How does a small protein grip the exposed edge of a β-sheet? Such an edge offers backbone hydrogen bonds, but water satisfies those too, so side chains must also fit the surrounding mix of greasy and charged groups. That is the problem posed by this site on an acyl-CoA thioesterase from Balneolaceae.

The target sequence: MIQFPDRQPIISSTHTLRSRYGETDQMGYVYYGRYPEFFEVARTEMMRDAGLTYRKLEEDGFMLPVISMEIDYRKPVLYDEEMQIEVMLFDRPHIKLHTYYRITTSRSSKPHVNGKVTLCFVDAETRKPVEAPNALIERIRKE

The starting minibinder, 64 residues long: RHPIPFAPWTVKFEVVQGPNGAVLAPTVPVESDDPEIKEYYYAEGRKLRKEVYPRFEEALEIFN

Backbone model:
Amino acid sequence: MIQFPDRQPIISSTHTLRSRYGETDQMGYVYYGRYPEFFEVARTEMMRDAGLTYRKLEEDGFMLPVISMEIDYRKPVLYDEEMQIEVMLFDRPHIKLHTYYRITTSRSSKPHVNGKVTLCFVDAETRKPVEAPNALIERIRKE
Amino acid sequence: RHPIPFAPWTVKFEVVQGPNGAVLAPTVPVESDDPEIKEYYYAEGRKLRKEVYPRFEEALEIFN
């Protein structure tokens, strides 16, 4: 089970998504394999709102590959059900970016799915792990 | 054969250094002692590994 830090996130944003037709199993549940995409969408928008898109990172000579993903499937999400996907950052990144996720629906106040995705900042030229760009760190401090 | 009803479960995927380069290691802790339930979630974990693998390809190439 994923251990969330016992404190408030320094960044939190929520994105609303509806499961698509045909993404369900025979019991009408959203397929387990769809949740990584939902996490990615939420993370991408959180970073965009913080002013640091994946495109800008690449232009500046950085890569941000995913190195770890953990998913807690607590309750199914039903076909055509609207999800609130909360993405959270609890710490300023150094070499790694640790992101956390909660997915809720109107059927329950408790999460259906929890997630943790860890990414690593990499210098695109040397292909070595590096500290997070100062531009990103400065924007996190403003919040 | 009857379908396995939903039960809570957890899965973890991690890029780790193996003897022949970086690999994607799955971990599926199963809370049940029932062999049929264990096998079901191990199989789901293997299927899910295939689904998430493309999201790790960049890391696997970089750290290879």

The binder lays its first strand along target I67 to Y73, with a helix and a loop covering the surface nearby. All structures and mutation effects here are inferred from computed models, not measured. Each step mutates the current lead and is compared with it.

## Step 1: Loop and helix

What happens with I4R+A59F? Binder I4 only grazes target M27, and A59 lightly brushes target P65, V66 and I67.

The predicted effect is strongly negative. R4 rests on target M27 and Y29, and F59 on P65, I67 and C120, while binder I62 loses target P65. Perhaps the new ring props the helix away, though either mutation could be responsible.

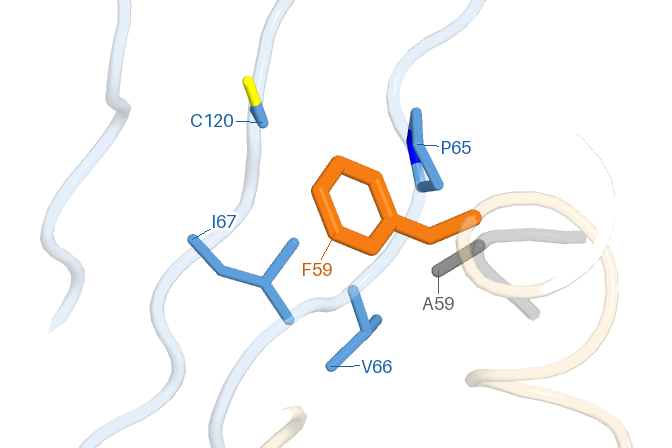
A59F beside target P65, V66, I67 and C120, with the old side chain gray, the new one orange and target residues blue. The close-ups each come from a single predicted structure, whose polar contacts are dashed; some don't hold up in repeat predictions, and the text doesn't count them.

## Step 2: Two aliphatic side chains

How about F6L+K12I? Binder F6 nestles among target Y32, Y73, R74, K75 and P76, and K12 lies against target E70.

This pair is predicted to be highly deleterious. I12 still meets target E70, but L6 makes no lasting contact. Leucine may be too small for the ring's niche, and removing a positive charge beside glutamate could add to the cost.

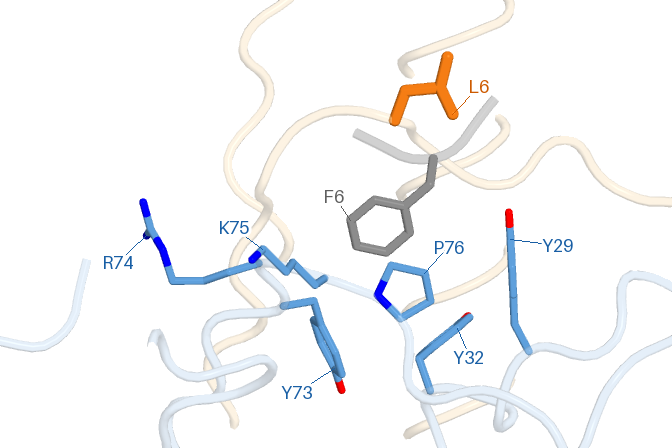
F6L with target Y29, Y32 and Y73 to P76.

## Step 3: Exchanging polarity

What does V11N+E58F do? Binder V11 touches target I71 and pairs with its backbone, while E58 leans on target M63 and P65.

The variant badly underperforms in silico. It has no reliable placement, so contacts cannot explain why. Asparagine's poor fit to β-strands is one possibility.

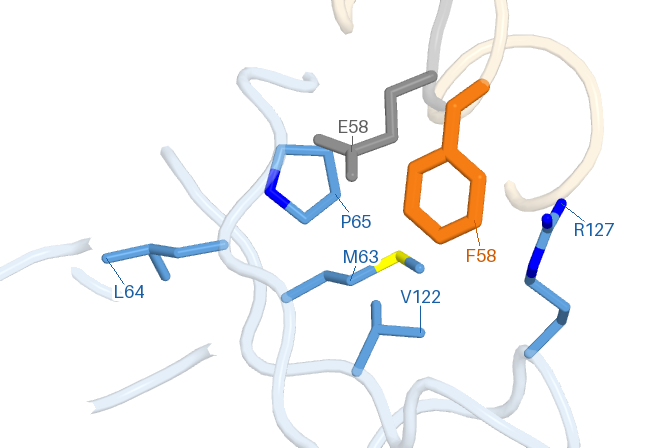
E58F with target M63, L64, P65, V122 and R127.

## Step 4: Proline and phenylalanine

And H2P+V11F? Binder H2 has no stable contact, and V11 still sits against target I71.

The predicted effect is positive, making this the current lead. F11 keeps the backbone bond but loses the side-chain contact, P2 stays off the target, and binder E14 now meets target S68. These changes offer no clear explanation for the gain.

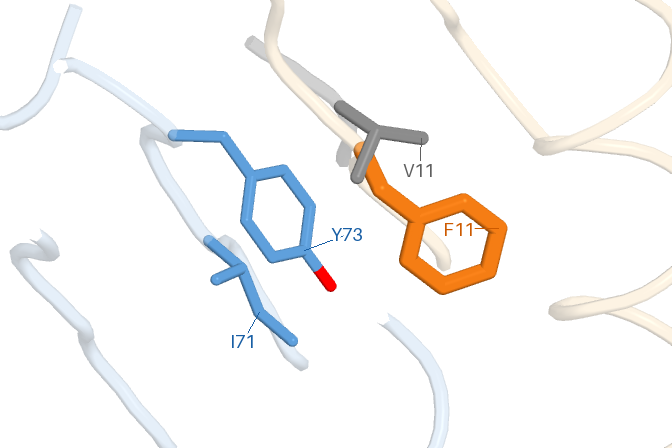
V11F beside target I71 and Y73.

## Step 5: Two helix aromatics

What should we expect from Y41F+F56I? Binder Y41 contacts target Y32, and F56 spans target V66, I67, S68 and M69.

Together they are predicted to diminish binding sharply. F41 retains target Y32, but I56 merely skims V66, and binder E61 loses its backbone hydrogen bond to target R127. A branched side chain probably cannot cover the stretch that the flat ring does.

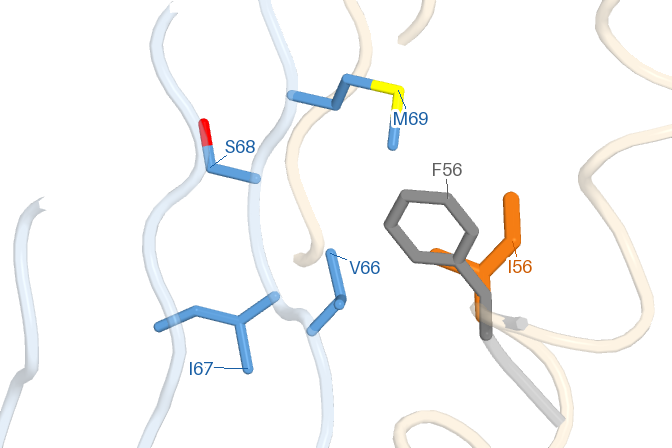
F56I with target V66 to M69.

## Step 6: Aspartate and histidine

How does P5D+V52H fare? Binder P5 just reaches target M27, while V52 sits on target P36 and M69.

It underperforms in silico. D5 grazes target Y29 and P76, and H52 adds G33 to the valine's partners, but binder W9 stops resting on target Y32 and Y73. The loss of that aromatic packing may outweigh the additions.

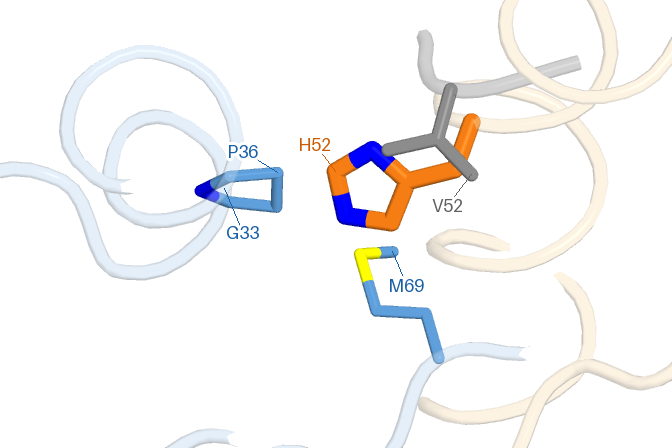
V52H with target G33, P36 and M69.

## Step 7: Leucine and methionine

What comes of I4L+E14M? Binder I4 has only a glancing contact with target M27, and E14 lies against target S68.

The combination is predicted to be severely damaging. The model finds no convincing way to seat it, leaving the cause unknown.

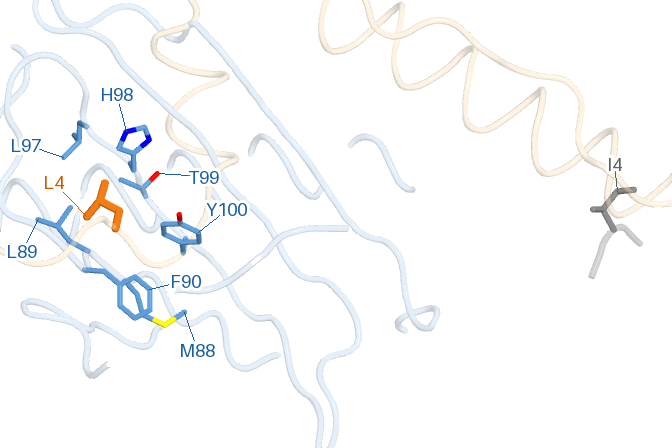
I4L, with the variant laid onto the earlier design's pose, shown with target M88 to F90 and L97 to Y100.

## Step 8: Around a salt bridge

What about A7V+F11V+R55Y+E58Q? Binder A7 has no regular partner, and F11 pairs with the backbone of target I71. R55 touches target P36 and forms a salt bridge with E40, while E58 contacts target M63 and P65.

The set is predicted to boost binding and becomes the current lead. Y55 lies across target P36, E40 and M69 and hydrogen-bonds to the backbone of E37. V11 regains its packing on target I71, V7 brushes Y73, and Q58 keeps the glutamate's partners. A ring with a polar tip plausibly suits this mixed patch better than an exposed salt bridge, but the four mutations share the credit.

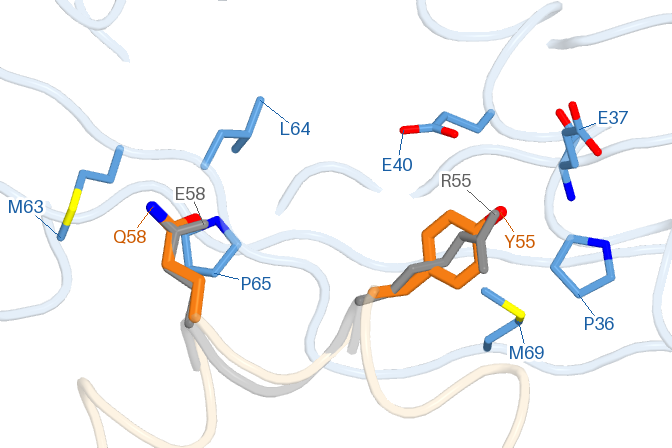
R55Y and E58Q with target P36, E37, E40, M63 to P65 and M69.

## Step 9: A charge and a ring

Where does E31Q+F56I take us? Binder E31 forms a salt bridge with target R74, and F56 covers target V66 to M69.

The predicted effect is negative. Neutral Q31 hardly reaches target R74, and I56 keeps only V66. The shrunken footprint echoes step 5, though the lost charge pair may also matter.

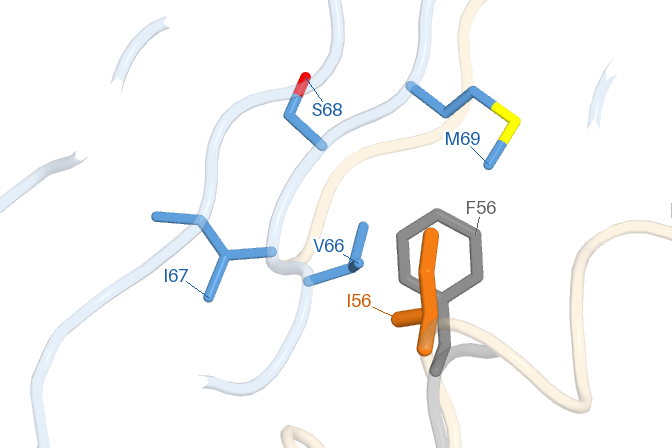
F56I beside target V66 to M69.

## Step 10: Where strand and helix meet

How does the interface take F13H+V15S+F56Y+A59V? Binder F13 and V15 pair with the backbones of target M69 and I67, and V15 also packs against I67. F56 covers target V66 to M69, while A59 grazes P65 to I67.

These mutations are predicted to be very deleterious. H13 and S15 make hydrogen bonds to the target strand, and V59 remains a light contact. However, Y56 loses its hold, and binder Y55 leaves target P36 and E40. This largely nonpolar junction may have little use for added polar groups.

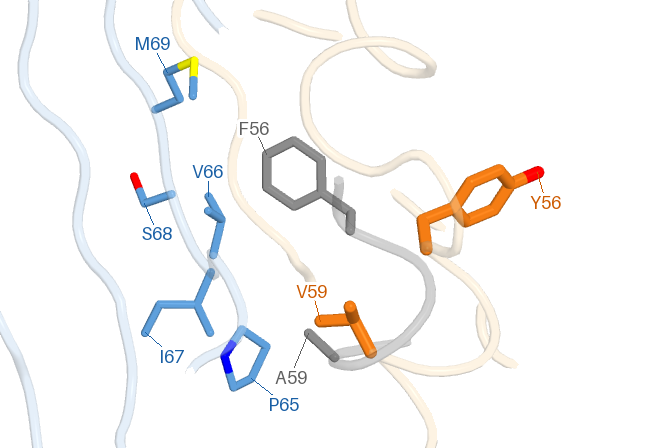
F56Y and A59V with target P65 to M69.

## Step 11: Along the margins

What follows from V7A+R49N+Q58E+N64S? Binder V7 brushes target Y73, Q58 contacts target M63 and P65, and R49 and N64 have no consistent partners.

The variant underperforms the current lead in silico. A7 loses its faint contact, E58 keeps the same neighbours, and N49 and S64 stay clear. Contacts explain little here, although a charge beside methionine and proline could be costly.

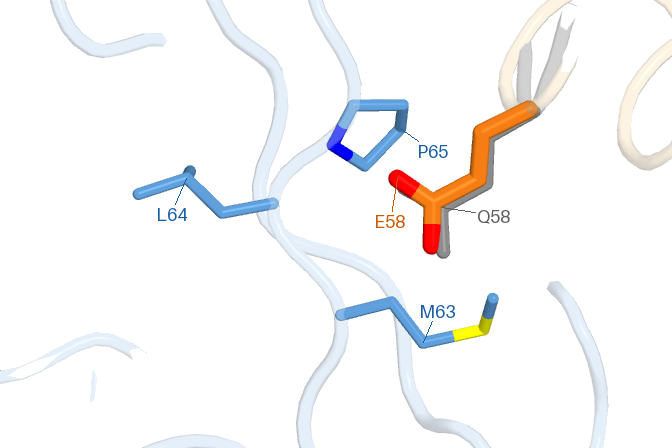
Q58E with target M63, L64 and P65.

## Step 12: Across strand and helix

Now what of K12G+E14Y+L48K+I62M? Binder K12 lies on target E70, and E14 grazes I67 and S68. L48 meets target Y32 and Y73, while I62 meets M63, P65, V122 and R127.

Predicted binding is greatly diminished. Y14 touches target S68 and hydrogen-bonds to E70, but G12 scarcely makes contact, K48 loses Y73 and M62 loses R127. Glycine may loosen the strand, and lysine may sit poorly where leucine met two rings.

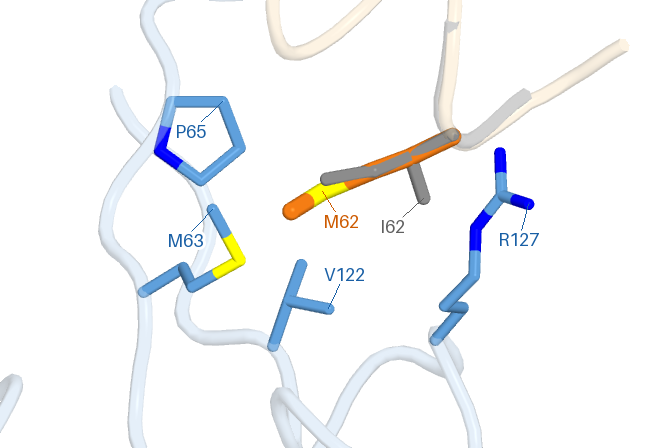
I62M with target M63, P65, V122 and R127.

## Step 13: Both ends of the site

What would V7L+W9E+F56Y+Q58I do? Binder V7 skims target Y73, while W9 rests on Y32 and Y73 and pairs with the latter's backbone. F56 covers target V66 to M69, and Q58 touches M63 and P65.

The predicted effect is heavily negative, and no trustworthy arrangement emerges. Altering two well-packed aromatics is a plausible cause, but there are no contacts to confirm it.

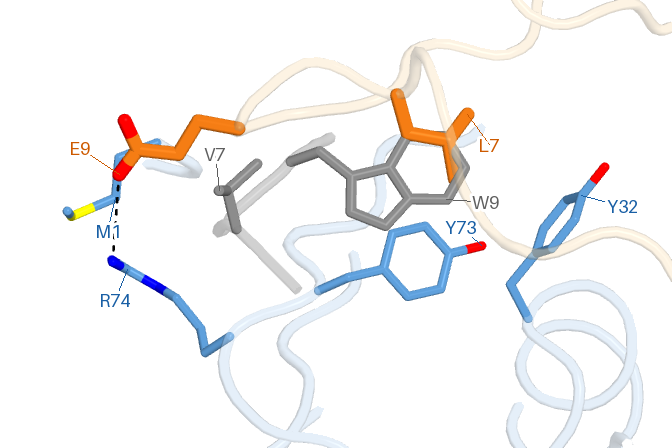
W9E and V7L with target M1, Y32, Y73 and R74.

## Step 14: Valine and methionine

How will P29V+E44M turn out? Binder P29, in the second strand, has no settled target contact, and E44 only brushes target Y31 and Y32.

The pair is predicted to be advantageous and becomes the current lead. M44 packs against target Y32, although binder K47 loses target Y31 and L48 loses Y73. Methionine likely suits an aromatic face better than a carboxylate does. V29 stays off the target but might steady its own strand.

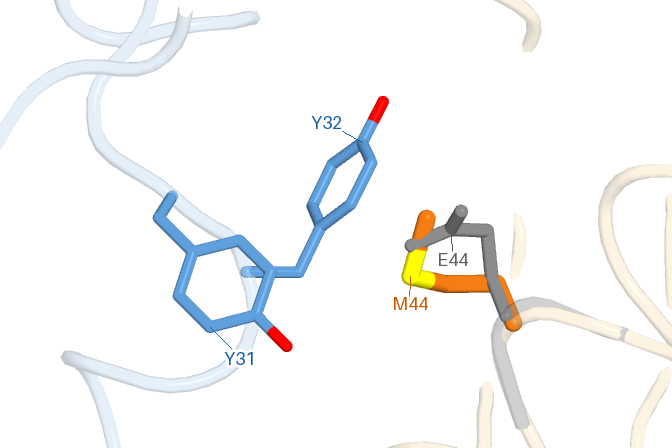
E44M beside target Y31 and Y32.

## Step 15: Loop and strand

And F6W+V11A+K12P+F13Y? Binder F6 sits among target Y32 and Y73 to P76. V11 and F13 pair with target I71 and M69, V11 also packs on I71, and K12 contacts E70.

This variant falls far short of the current lead in silico. W6 adds target Y29 and a hydrogen bond to the backbone of R74. A11 and Y13 keep their backbone bonds, but A11 loses its packing and P12 barely reaches target E70. Proline, lacking an amide hydrogen, may distort the strand and mask any benefit from tryptophan.

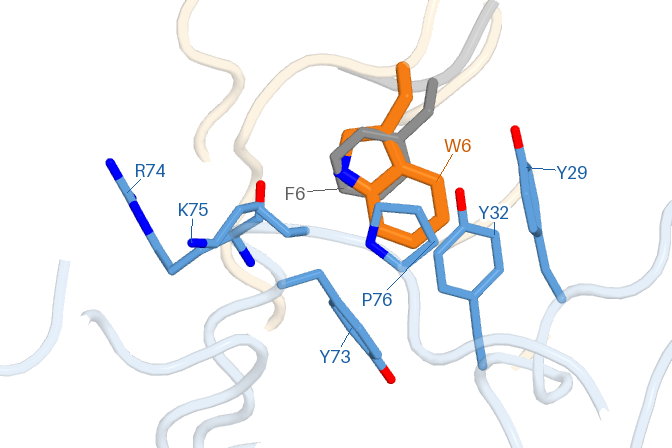
F6W with target Y29, Y32 and Y73 to P76.

## Step 16: Two strand aromatics

What happens with W9M+F13G? Binder W9 packs against target Y32 and Y73, and W9 and F13 pair with the backbones of Y73 and M69, respectively.

The predicted effect is negative. Both backbone bonds survive, but M9 packs only on target Y32, and binder T10 loses its packing on target D72. Reduced aromatic cover and a more flexible strand could each contribute.

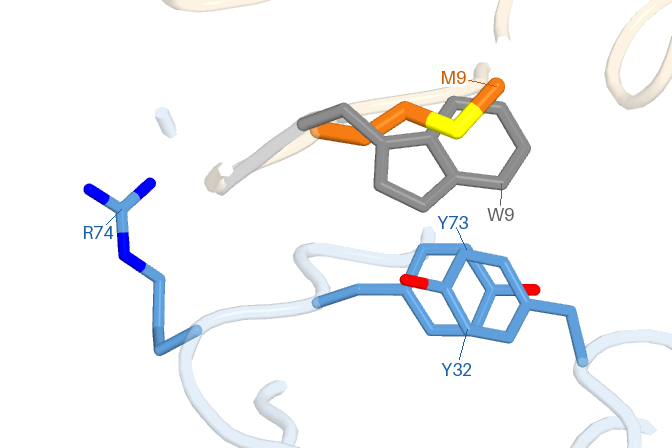
W9M with target Y32, Y73 and R74.

## What does this target want?

The best design comes from step 14 and carries H2P+A7V+P29V+E44M+R55Y+E58Q. It far outperforms the start in silico, with a confidently modelled interface.

Its sequence: RPPIPFVPWTVKFEVVQGPNGAVLAPTVVVESDDPEIKEYYYAMGRKLRKEVYPYFEQALEIFN

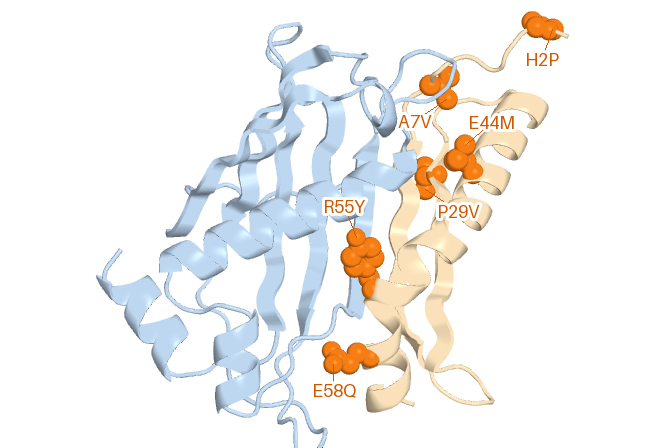
The whole final complex, with the target pale blue, the binder pale orange and side chains that differ from the start as orange spheres.

The predictions favor an intact edge strand, with binder W9, V11, F13 and V15 paired to target Y73, I71, M69 and I67. Along it, binder T10 hydrogen-bonds to target D72, and K12 lies beside E70. Around target Y32, they favor aromatic and nonpolar cover from binder F6, W9, Y41, M44 and L48, with binder E31 pairing with target R74 nearby.

Farther along the helix, the preferred arrangement has tyrosine at binder 55 over target P36, E40 and M69, and phenylalanine at 56 across V66 to M69. Small A59, neutral Q58 and hydrophobic I62 and F63 complete the binder's side.

The predictions disfavor variants that replace F56, shrink F6 or W9, enlarge A59, or put glycine or proline into the pairing strand. Because mutations always came in groups, these are patterns rather than isolated effects. A new contact or hydrogen bond often accompanies a worse prediction, so judge each one by what the rest of the interface gives up.